Shaping an antibody against a glycosyl hydrolase domain

The target is the C-terminal domain of a family 31 glycosyl hydrolase protein from the eelpout Zoarces viviparus. Its binding site centres on a short, largely hydrophobic strand, bordered by loops bearing acidic side chains.

Target sequence: MKMFLFEIALWFDSLERKCEVLDTGDPIIRPLWWIANDDEAAYKIDSQFLIGDDLMVAPVLEPGKQERDIYLPAGRWRSYKGEHFDKGPMYLTDYPVDLDEIAFFTWVH

Starting antibody Fv: VH: EVQLQQSGPELEKPGASVKISCKASGYTFTHSAMNWVKQSNGKSLEWIGNIRFKSGKTSYNQKFKGRATLTVDKSSSTAYMQLKSLTSEDSAVYYCAREAEYSTVMAYWGQGTTLTVSS VL: DIQMTQSPASLSASVGETVTITCRASKNIGLLLAWYQQKQGKSPQLLVYNAYYLAEGVPSRFSGSGSGTQFSLKINSLQPEDFGSYYCQHSTIYTSTFGGGTKLEIK

A model of the two together, with the target as the first chain:
């Protein structure tokens, strides 16, 4: 279970699409509003961020906590647990995250 | 199938406090919030705040911050709203309204509790 | 802070008519808007969420539309049970704001 941090790092490293980032000048780590530029709720969230174009990370920032609230912007999302959230925008209230996990979601458009 | 049963009518004097309860039955889920809504004169709806059941985190309308306190008792599936320093302007019907799981819309509503504050 | 302006404040219509109620947000709220119905003496009930989706059990004669700052609730072919008050609402996990309401009365 401690592999979730390493999975994100490996995904980051396996983004040999790093050439895309270098070519475009766009940052690899981006604010949530990067994919939701007309979304007032996304502008106010600084505890969720993107890696690349479609991977959103929502770490639990409070020590010892095993849940957090998560905002999913408009579109369809797939969680790291394989869950489908197809009716964004939506809020995931008290979303469960084990102590050795980091929650992440793939934007499916 | 979700039912929210609120405590009965309250009659209080200015300066007092009141605590209204809202008991959920019919199912249990933890990934939702309980909202509290004030209805004045049978028309205006004002959001007071919400409390997330699992984390216990709260969010308040600034108008009520410092006077309203939201709590939950998970073992009894009961939410509470306490309102302090009552005035006659607090006379209203108060609703609890529970969100569906992973939502911010108020899918389930209690029957309302009438509060009368008079000298 | 986001303010919701709802119009009309009241409206009279006959059974079988089609009516439209509107709601304007003071800022762009995307699709984060819901509609509620409240019959006299009853609690509010959810009708529409995310501007477009009907809540479970809501008849298809109800429809929501709009995005950003302008939203509408349309009720086709009014039925006797549709008379009452209607409210729009913007909500996030941190805040919620209701419109002023529209009282729909039988003509």
């Amino acid at each position: 279970m401690k592999m979730f941090l390493f999975e994100i790092a490996l995904w980051f490293d396996s983004l040999e699409r790093k050439c895309e980032v270098l070519d475009t000048g766009d940052p690899i780590i981006r604010p949530l509003w990067w994919i939701a530029n007309d979304d007032e709720a996304a502008y106010k969230i600084d505890s969720q961020f993107l890696i690349g174009d479609d991977l959103m990370v929502a770490p639990v920032l409070e020590p010892g906590k095993q849940e957090r609230d998560i905002y999913l912007p408009a579109g369809r999302w797939r969680s790291y647990k394989g869950e489908h959230f197809d009716k964004g925008p939506m809020y995931l209230t008290d979303y469960p995250v084990d102590l050795d996990e980091i929650a992440f979601f793939t934007w499916v458009h | 199938e979700v039912q929210l049963q609120q405590s009965g009518p309250e009659l209080e004097k200015p300066g007092a406090s009141v605590k209204i309860s809202c008991k959920a039955s019919g199912y249990t889920f933890t990934h939702s919030a309980m909202n509290w809504v004030k209805q004045s004169n049978g028309k205006s709806l004002e959001w007071i705040g919400n409390i997330r059941f699992k984390s216990g985190k709260t969010s308040y309308n600034q108008k009520f911050k410092g006077r309203a306190t939201l709590t939950v008792d998970k073992s009894s599936s009961t939410a509470y709203m306490q309102l302090k320093s009552l005035t006659s302007e607090d006379s209203a019907v108060y609703y609890c309204a529970r969100e569906a799981e992973y939502s911010t819309v108020m899918a389930y509503w209690g029957q309302g509790t009438t509060l009368t504050v008079s000298s | 802070d986001i303010q919701m302006t709802q119009s009309p404040a009241s409206l009279s219509a006959s059974v079988g008519e089609t009516v439209t109620i509107t709601c304007r947000a003071s800022k762009n709220i995307g699709l984060l808007l819901a509609w509620y119905q409240q019959k006299q003496g009853k609690s509010p009930q959810l009708l529409v969420y995310n501007a477009y989706y009907l809540a479970e059990g809501v008849p298809s004669r109800f429809s929501g539309s709009g995005s950003g700052t302008q939203f509408s609730l349309k009720i086709n072919s009014l039925q006797p049970e549709d008379f009452g008050s209607y409210y729009c609402q913007h909500s996030t996990i941190y805040t919620s704001t209701f419109g002023g309401g529209t009282k729909l009365e039988i003509k």

Heavy and light chain residues carry the prefixes H: and L:, numbered sequentially along each chain, and unprefixed residues belong to the target. Every structure and outcome here is a computer prediction, untested by experiment. Each round makes one or more swaps in the template, the best design so far.

What happens with alanine in place of H:Arg52, histidine in place of H:Lys57, methionine in place of H:Thr104 and glutamine in place of L:Tyr53? The arginine forms a salt bridge with Asp69 and touches Thr93 and Asp94, while the lysine pairs with Glu62. The threonine rests on Tyr91, and the tyrosine grazes Lys87. The modelled interaction gets weaker, and no reliable binding arrangement emerges. Losing positive charge beside acidic residues may contribute, but the swaps cannot be judged separately.

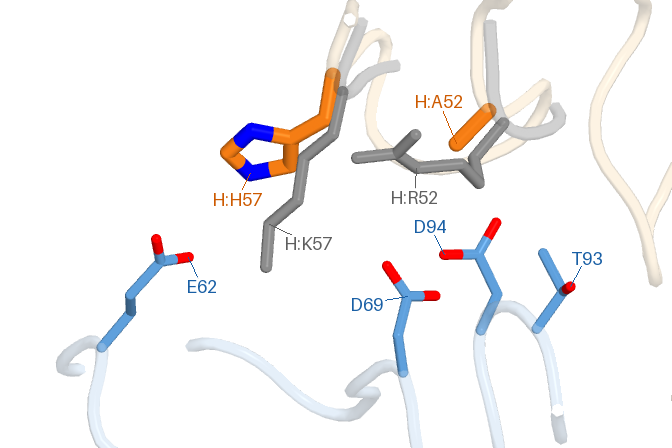
Alanine in place of H:Arg52 and histidine in place of H:Lys57, overlaid on the template's pose near Glu62, Asp69 and Asp94, with old side chains gray, new ones orange and target residues blue. Only one of the repeated predictions is pictured each time, with dashes for its possible hydrogen bonds; some don't hold up in repeat predictions, and the text doesn't count them.

What does valine in place of L:Leu32 do? The leucine lies against Pro89. This swap weakens the modelled interaction and leaves the docking uncertain. Valine is also hydrophobic, but may be too short to reach the proline ring.

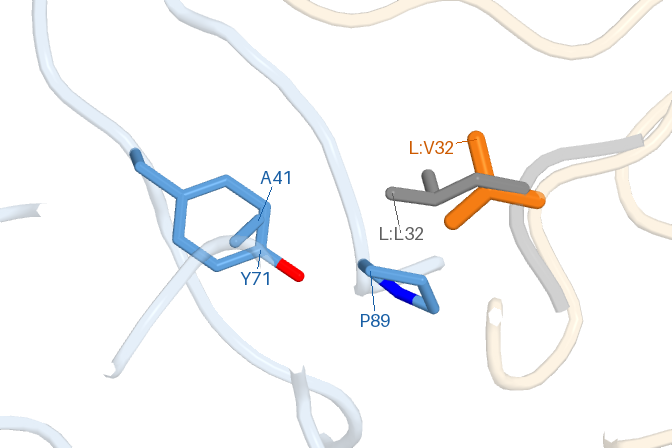
Valine in place of L:Leu32, overlaid on the template's pose near Tyr71 and Pro89.

How does the design fare with threonine in place of H:Ala33, arginine in place of H:Lys54, histidine in place of H:Lys57 and isoleucine in place of H:Tyr102? The alanine brushes Thr93, H:Lys54 hydrogen-bonds to Asp94 through its backbone, H:Lys57 pairs with Glu62, and the tyrosine nestles against Phe85, Leu92 and Tyr95. The modelled interaction comes out weaker, with no dependable placement. Removing a ring from that hydrophobic patch is one possible cause among several.

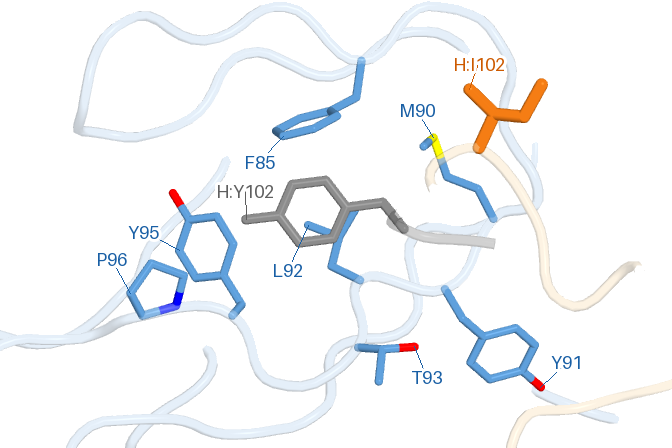
Isoleucine in place of H:Tyr102, overlaid on the template's pose near Phe85, Leu92 and Tyr95.

What about phenylalanine in place of L:Tyr53, which only grazes Lys87? The modelled interaction weakens, and the antibody's position becomes unclear. Only a hydroxyl is lost, and so faint a contact does not explain the result.

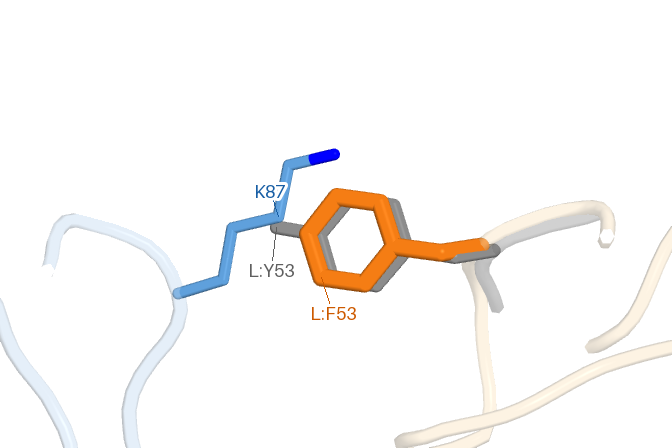
Phenylalanine in place of L:Tyr53, near Lys87.

What follows from leucine in place of H:Lys57 and valine in place of L:Thr92? The lysine pairs with Glu62, and the threonine sits against Tyr91. The result is a weaker modelled interaction without a trustworthy pose. Each swap removes a polar group, and either could be responsible.

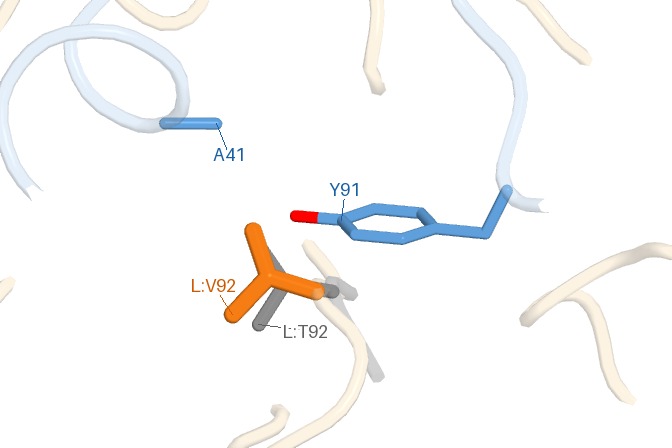
Valine in place of L:Thr92, near Ala41 and Tyr91.

How does serine in place of L:Ile93 fare? The isoleucine touches Asp69, Tyr91 and Thr93. The modelled interaction gets weaker, and the complex cannot be placed with confidence. Small, polar serine probably leaves this surface poorly covered.

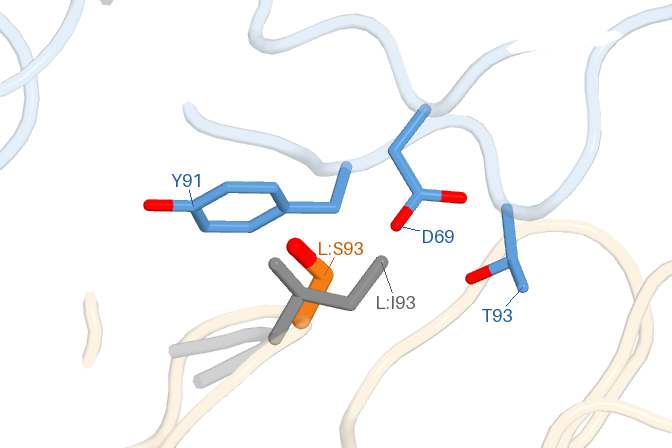
Serine in place of L:Ile93, near Asp69, Tyr91 and Thr93.

What does tryptophan in place of L:Thr92, a neighbour of Tyr91, bring? The modelled interaction gets stronger, and this design becomes the template. The tryptophan lies against Glu40 and Lys44, while H:Lys57 loses its salt bridge with Glu62. The broad ring probably helps by reaching a helix beyond threonine's range.

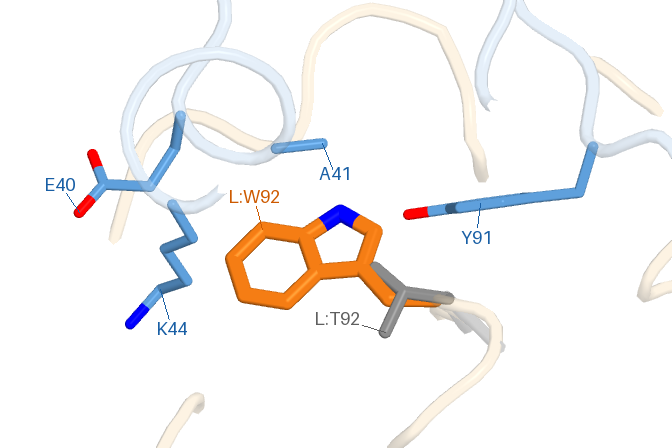
Tryptophan in place of L:Thr92, with Glu40, Ala41, Lys44 and Tyr91.

What comes of leucine in place of L:Ile93, which still touches Asp69, Tyr91 and Thr93? The modelled interaction is weaker, so isoleucine stays. The leucine meets Ala41 and Lys44, and its backbone hydrogen-bonds to Tyr91. With tryptophan next door, it may be drawn toward the helix at the expense of the old contacts.

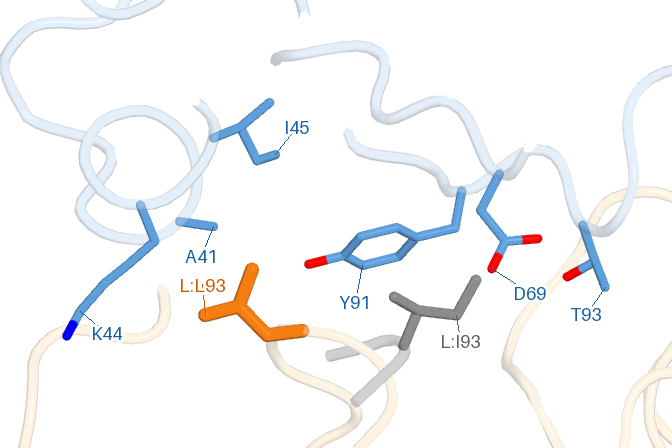
Leucine in place of L:Ile93, with Ala41, Lys44, Asp69, Tyr91 and Thr93.

And proline in place of H:Lys57, with phenylalanine in place of H:Tyr102? The lysine now just brushes Asp69, while the tyrosine contacts Phe85, Leu92 and Tyr95. The modelled interaction becomes much weaker, and no convincing arrangement is found. Proline could distort its loop, or the tyrosine's hydroxyl could matter.

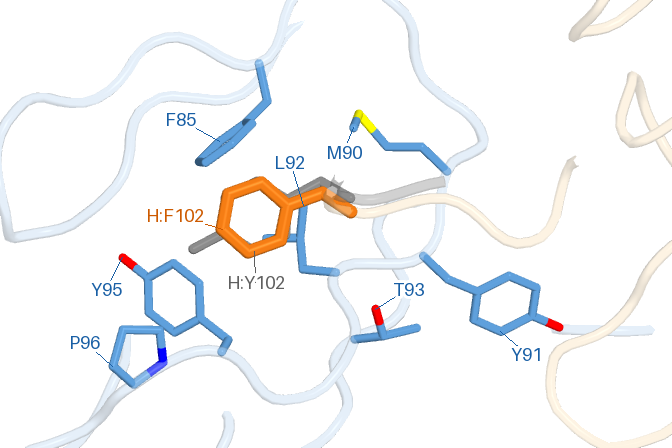
Phenylalanine in place of H:Tyr102, near Phe85, Leu92 and Tyr95.

What is the effect of histidine in place of both H:Ser103 and L:Asn28, threonine in place of L:Trp92 and leucine in place of L:Ile93? The serine grazes Tyr91, and the asparagine hydrogen-bonds to the Asp38 backbone. The tryptophan rests on Glu40 and Lys44, and the isoleucine on Asp69, Tyr91 and Thr93. The modelled interaction gets much stronger, and all four swaps enter the template.

H:His103 touches Lys87 and hydrogen-bonds to the Pro89 backbone. L:His28 lies against Asp38 and bonds backbone to backbone with Glu40. L:Thr92 returns to Tyr91, and L:Leu93 covers Asp69 and Tyr91. Elsewhere, H:Lys57 pairs with Glu67, and H:Tyr102 trades Tyr95 for Met90 and gains a backbone bond with Tyr91, though H:His31 loses its bond to Asp94. Backbone bonds demand close alignment, so the gain may reflect a better overall fit that no single swap can claim.

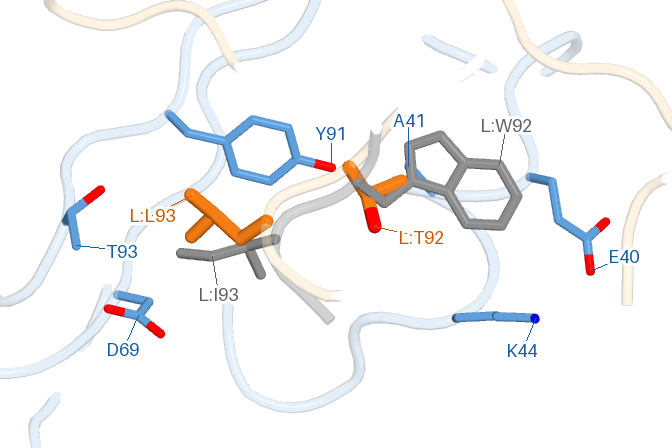
Leucine in place of L:Ile93 and threonine in place of L:Trp92, with Glu40, Lys44, Asp69 and Tyr91.

What does asparagine in place of H:Ser55, a hydrogen-bond partner of Asp94, do? The modelled interaction holds about level, and the template keeps serine. Asparagine also bonds to Asp94, so either small polar side chain seems to serve.

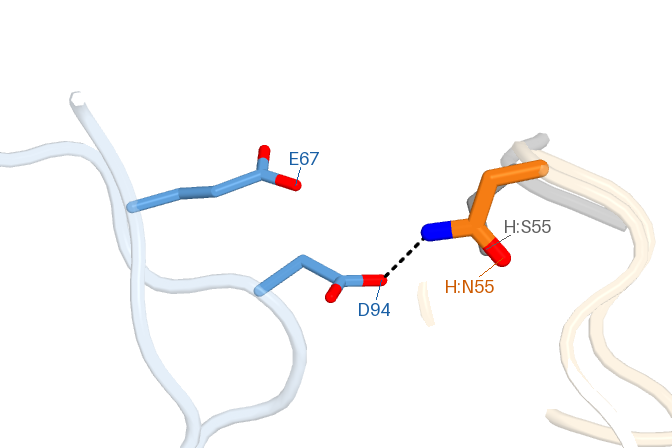
Asparagine in place of H:Ser55, near Glu67 and Asp94.

What happens with tyrosine in place of H:His103, asparagine in place of L:His28, isoleucine in place of L:Leu93 and phenylalanine in place of L:Tyr94? H:His103 contacts Lys87 and Pro89, L:His28 holds Asp38 and Glu40, the leucine covers Asp69 and Tyr91, and the tyrosine hydrogen-bonds to Asp69. The modelled interaction weakens sharply.

H:Tyr103 bonds to the Lys87 backbone and touches Met90, and L:Asn28 retains both partners. L:Ile93 keeps only Tyr91, L:Phe94 has no lasting contact, and H:Lys57 loses salt bridges with Glu67 and Asp94. A looser hold on the acidic residues is a plausible cause, though no one swap is isolated.

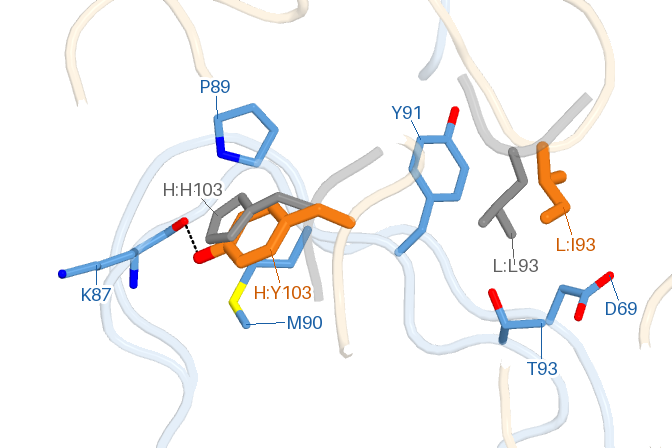
Tyrosine in place of H:His103 and isoleucine in place of L:Leu93, with Asp69, Lys87, Pro89, Met90 and Tyr91.

How do tyrosine in place of H:Lys57 and tryptophan in place of L:Thr92 fare together? The lysine pairs with Glu67 and Asp94 while lying near the like-charged Lys65, and the threonine touches Tyr91. A far weaker modelled interaction results, with the docking unresolved. Tryptophan helped earlier, so either it does not suit its present neighbours or the lost charge outweighs it.

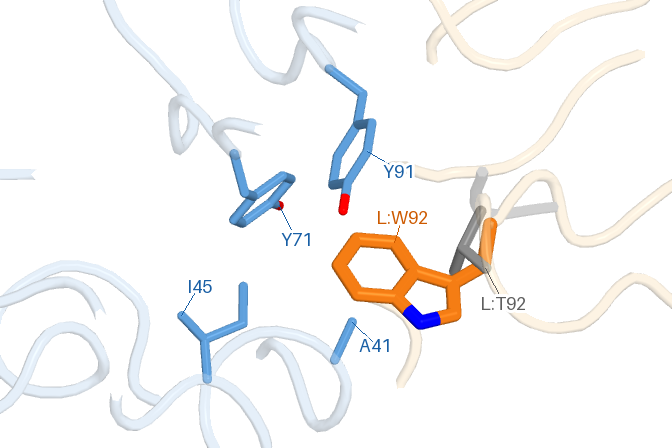
Tryptophan in place of L:Thr92, near Ala41, Tyr71 and Tyr91.

What about arginine in place of L:Tyr49 and isoleucine in place of L:Thr92? The framework tyrosine skims Lys87, and the threonine rests on Tyr91. The modelled interaction gets much weaker, and the antibody finds no reliable seat. Arginine may repel Lys87, or isoleucine may fit poorly beside Tyr91.

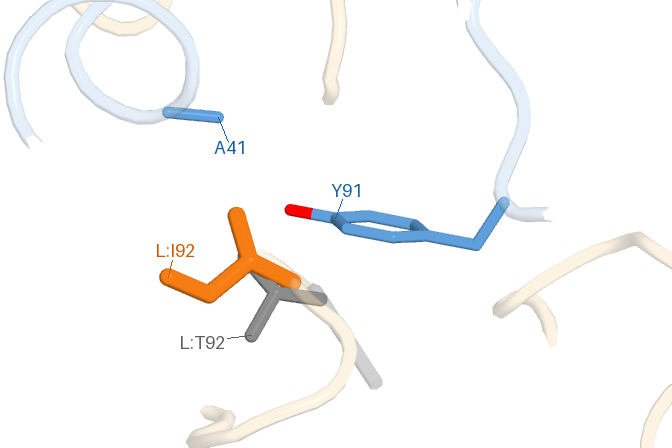
Isoleucine in place of L:Thr92, near Ala41 and Tyr91.

What follows from asparagine in place of H:Ser55 and arginine in place of L:Lys27? The serine bonds to Asp94, and the lysine lies against Glu40. The modelled interaction is essentially unchanged, and neither swap is kept. Asparagine preserves the bond, and H:His31 gains a backbone bond to Thr93. Arginine forms a salt bridge with Glu40 but also approaches Lys44, so attraction and repulsion may cancel.

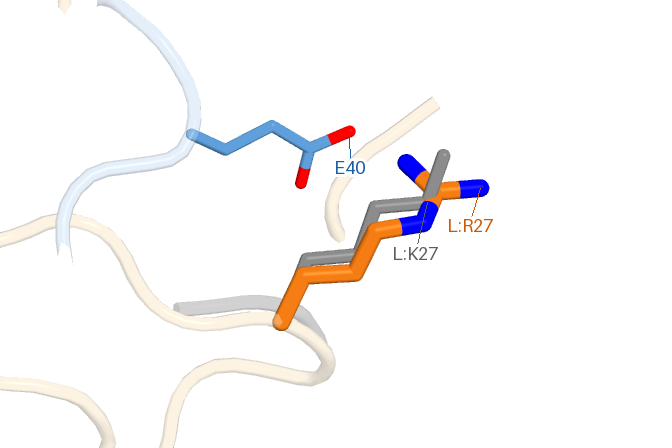
Arginine in place of L:Lys27, beside Glu40.

What does histidine in place of both L:Asn50 and L:Tyr53 do? The asparagine touches Pro89 and hydrogen-bonds to the backbones of Lys87 and Pro89, while the tyrosine brushes Lys87. The modelled interaction is greatly weakened. L:His50 holds only Pro89, and L:His53 makes no steady contact. H:Arg52 and H:Lys57 lose salt bridges with Asp94 and Glu67 respectively, although H:Arg52 and H:Lys54 now touch Asp94. An amide may bridge this loop better than a ring, but either swap could be to blame.

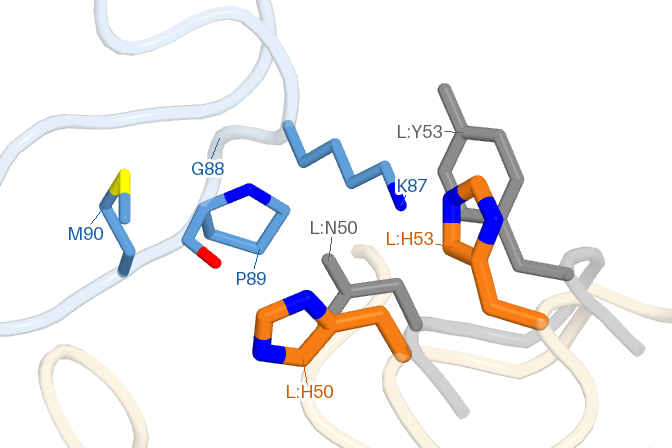
Histidine in place of L:Asn50 and L:Tyr53, beside Lys87, Gly88, Pro89 and Met90.

How does the design respond to proline in place of H:Ala33 and asparagine in place of H:Ser55? The alanine has no steady target contact, and the serine bonds to Asp94. The modelled interaction grows stronger, and both swaps are kept. Asparagine maintains the bond, H:Arg52 now rests against Asp94, and L:Leu93 reaches Thr93. Since asparagine alone makes little difference, proline seems to matter, by itself or in partnership. It has no steady contact either, so it may act by stiffening its loop.

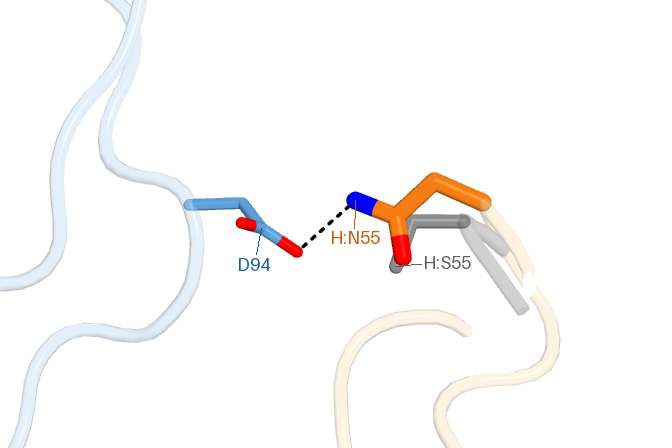
Asparagine in place of H:Ser55, beside Asp94.

This design is the best overall, with a confidently predicted interface and a much stronger modelled interaction than the start. It differs by H:Pro33, H:Asn55, H:His103, L:His28 and L:Leu93.

Final sequence: VH: EVQLQQSGPELEKPGASVKISCKASGYTFTHSPMNWVKQSNGKSLEWIGNIRFKNGKTSYNQKFKGRATLTVDKSSSTAYMQLKSLTSEDSAVYYCAREAEYHTVMAYWGQGTTLTVSS VL: DIQMTQSPASLSASVGETVTITCRASKHIGLLLAWYQQKQGKSPQLLVYNAYYLAEGVPSRFSGSGSGTQFSLKINSLQPEDFGSYYCQHSTLYTSTFGGGTKLEIK

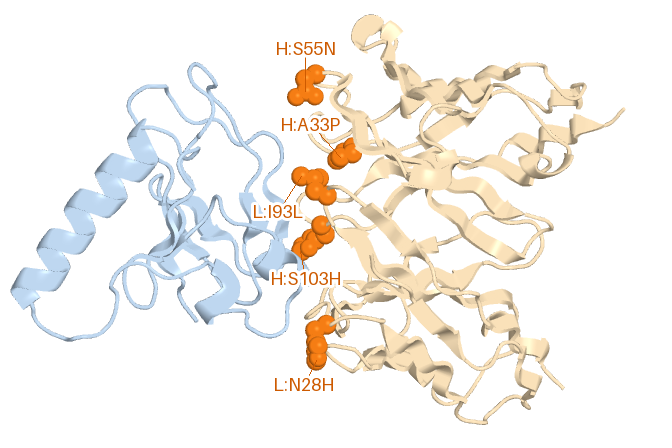
The whole final complex, with the target pale blue, the antibody pale orange and side chains that differ from the start as orange spheres.

So what does this target want from a binder? The predictions favor hydrophobic cover around its central strand: H:Tyr102 against Phe85, Met90 and Leu92, leucines at L:31 and L:32 against Pro89, and L:Leu93 with threonines at L:92 and H:104 against Tyr91. They favor hydrogen bonds to the target's backbone, from H:Tyr102 to Tyr91, from H:His103 and L:Asn50 to the loop around Pro89, and from the backbones of L:His28 and L:Gly30 to Glu40 and Asp38. The acidic residues suit positive or hydrogen-bonding partners: H:Arg52 for Asp69 and Asp94, L:Tyr94 for Asp69, a small polar residue at H:55 for Asp94, and L:Lys27 for Glu40. Proline at H:33 appears to help indirectly.

The predictions discourage shrinking L:Leu32, putting serine at L:93 or removing the hydroxyl of L:Tyr53. Replacing H:Lys57 or H:Tyr102 also fares poorly, though only ever alongside other swaps. Tryptophan at L:92 and leucine at L:93 each appear in both stronger and weaker modelled interactions, so they are best judged together with their neighbours.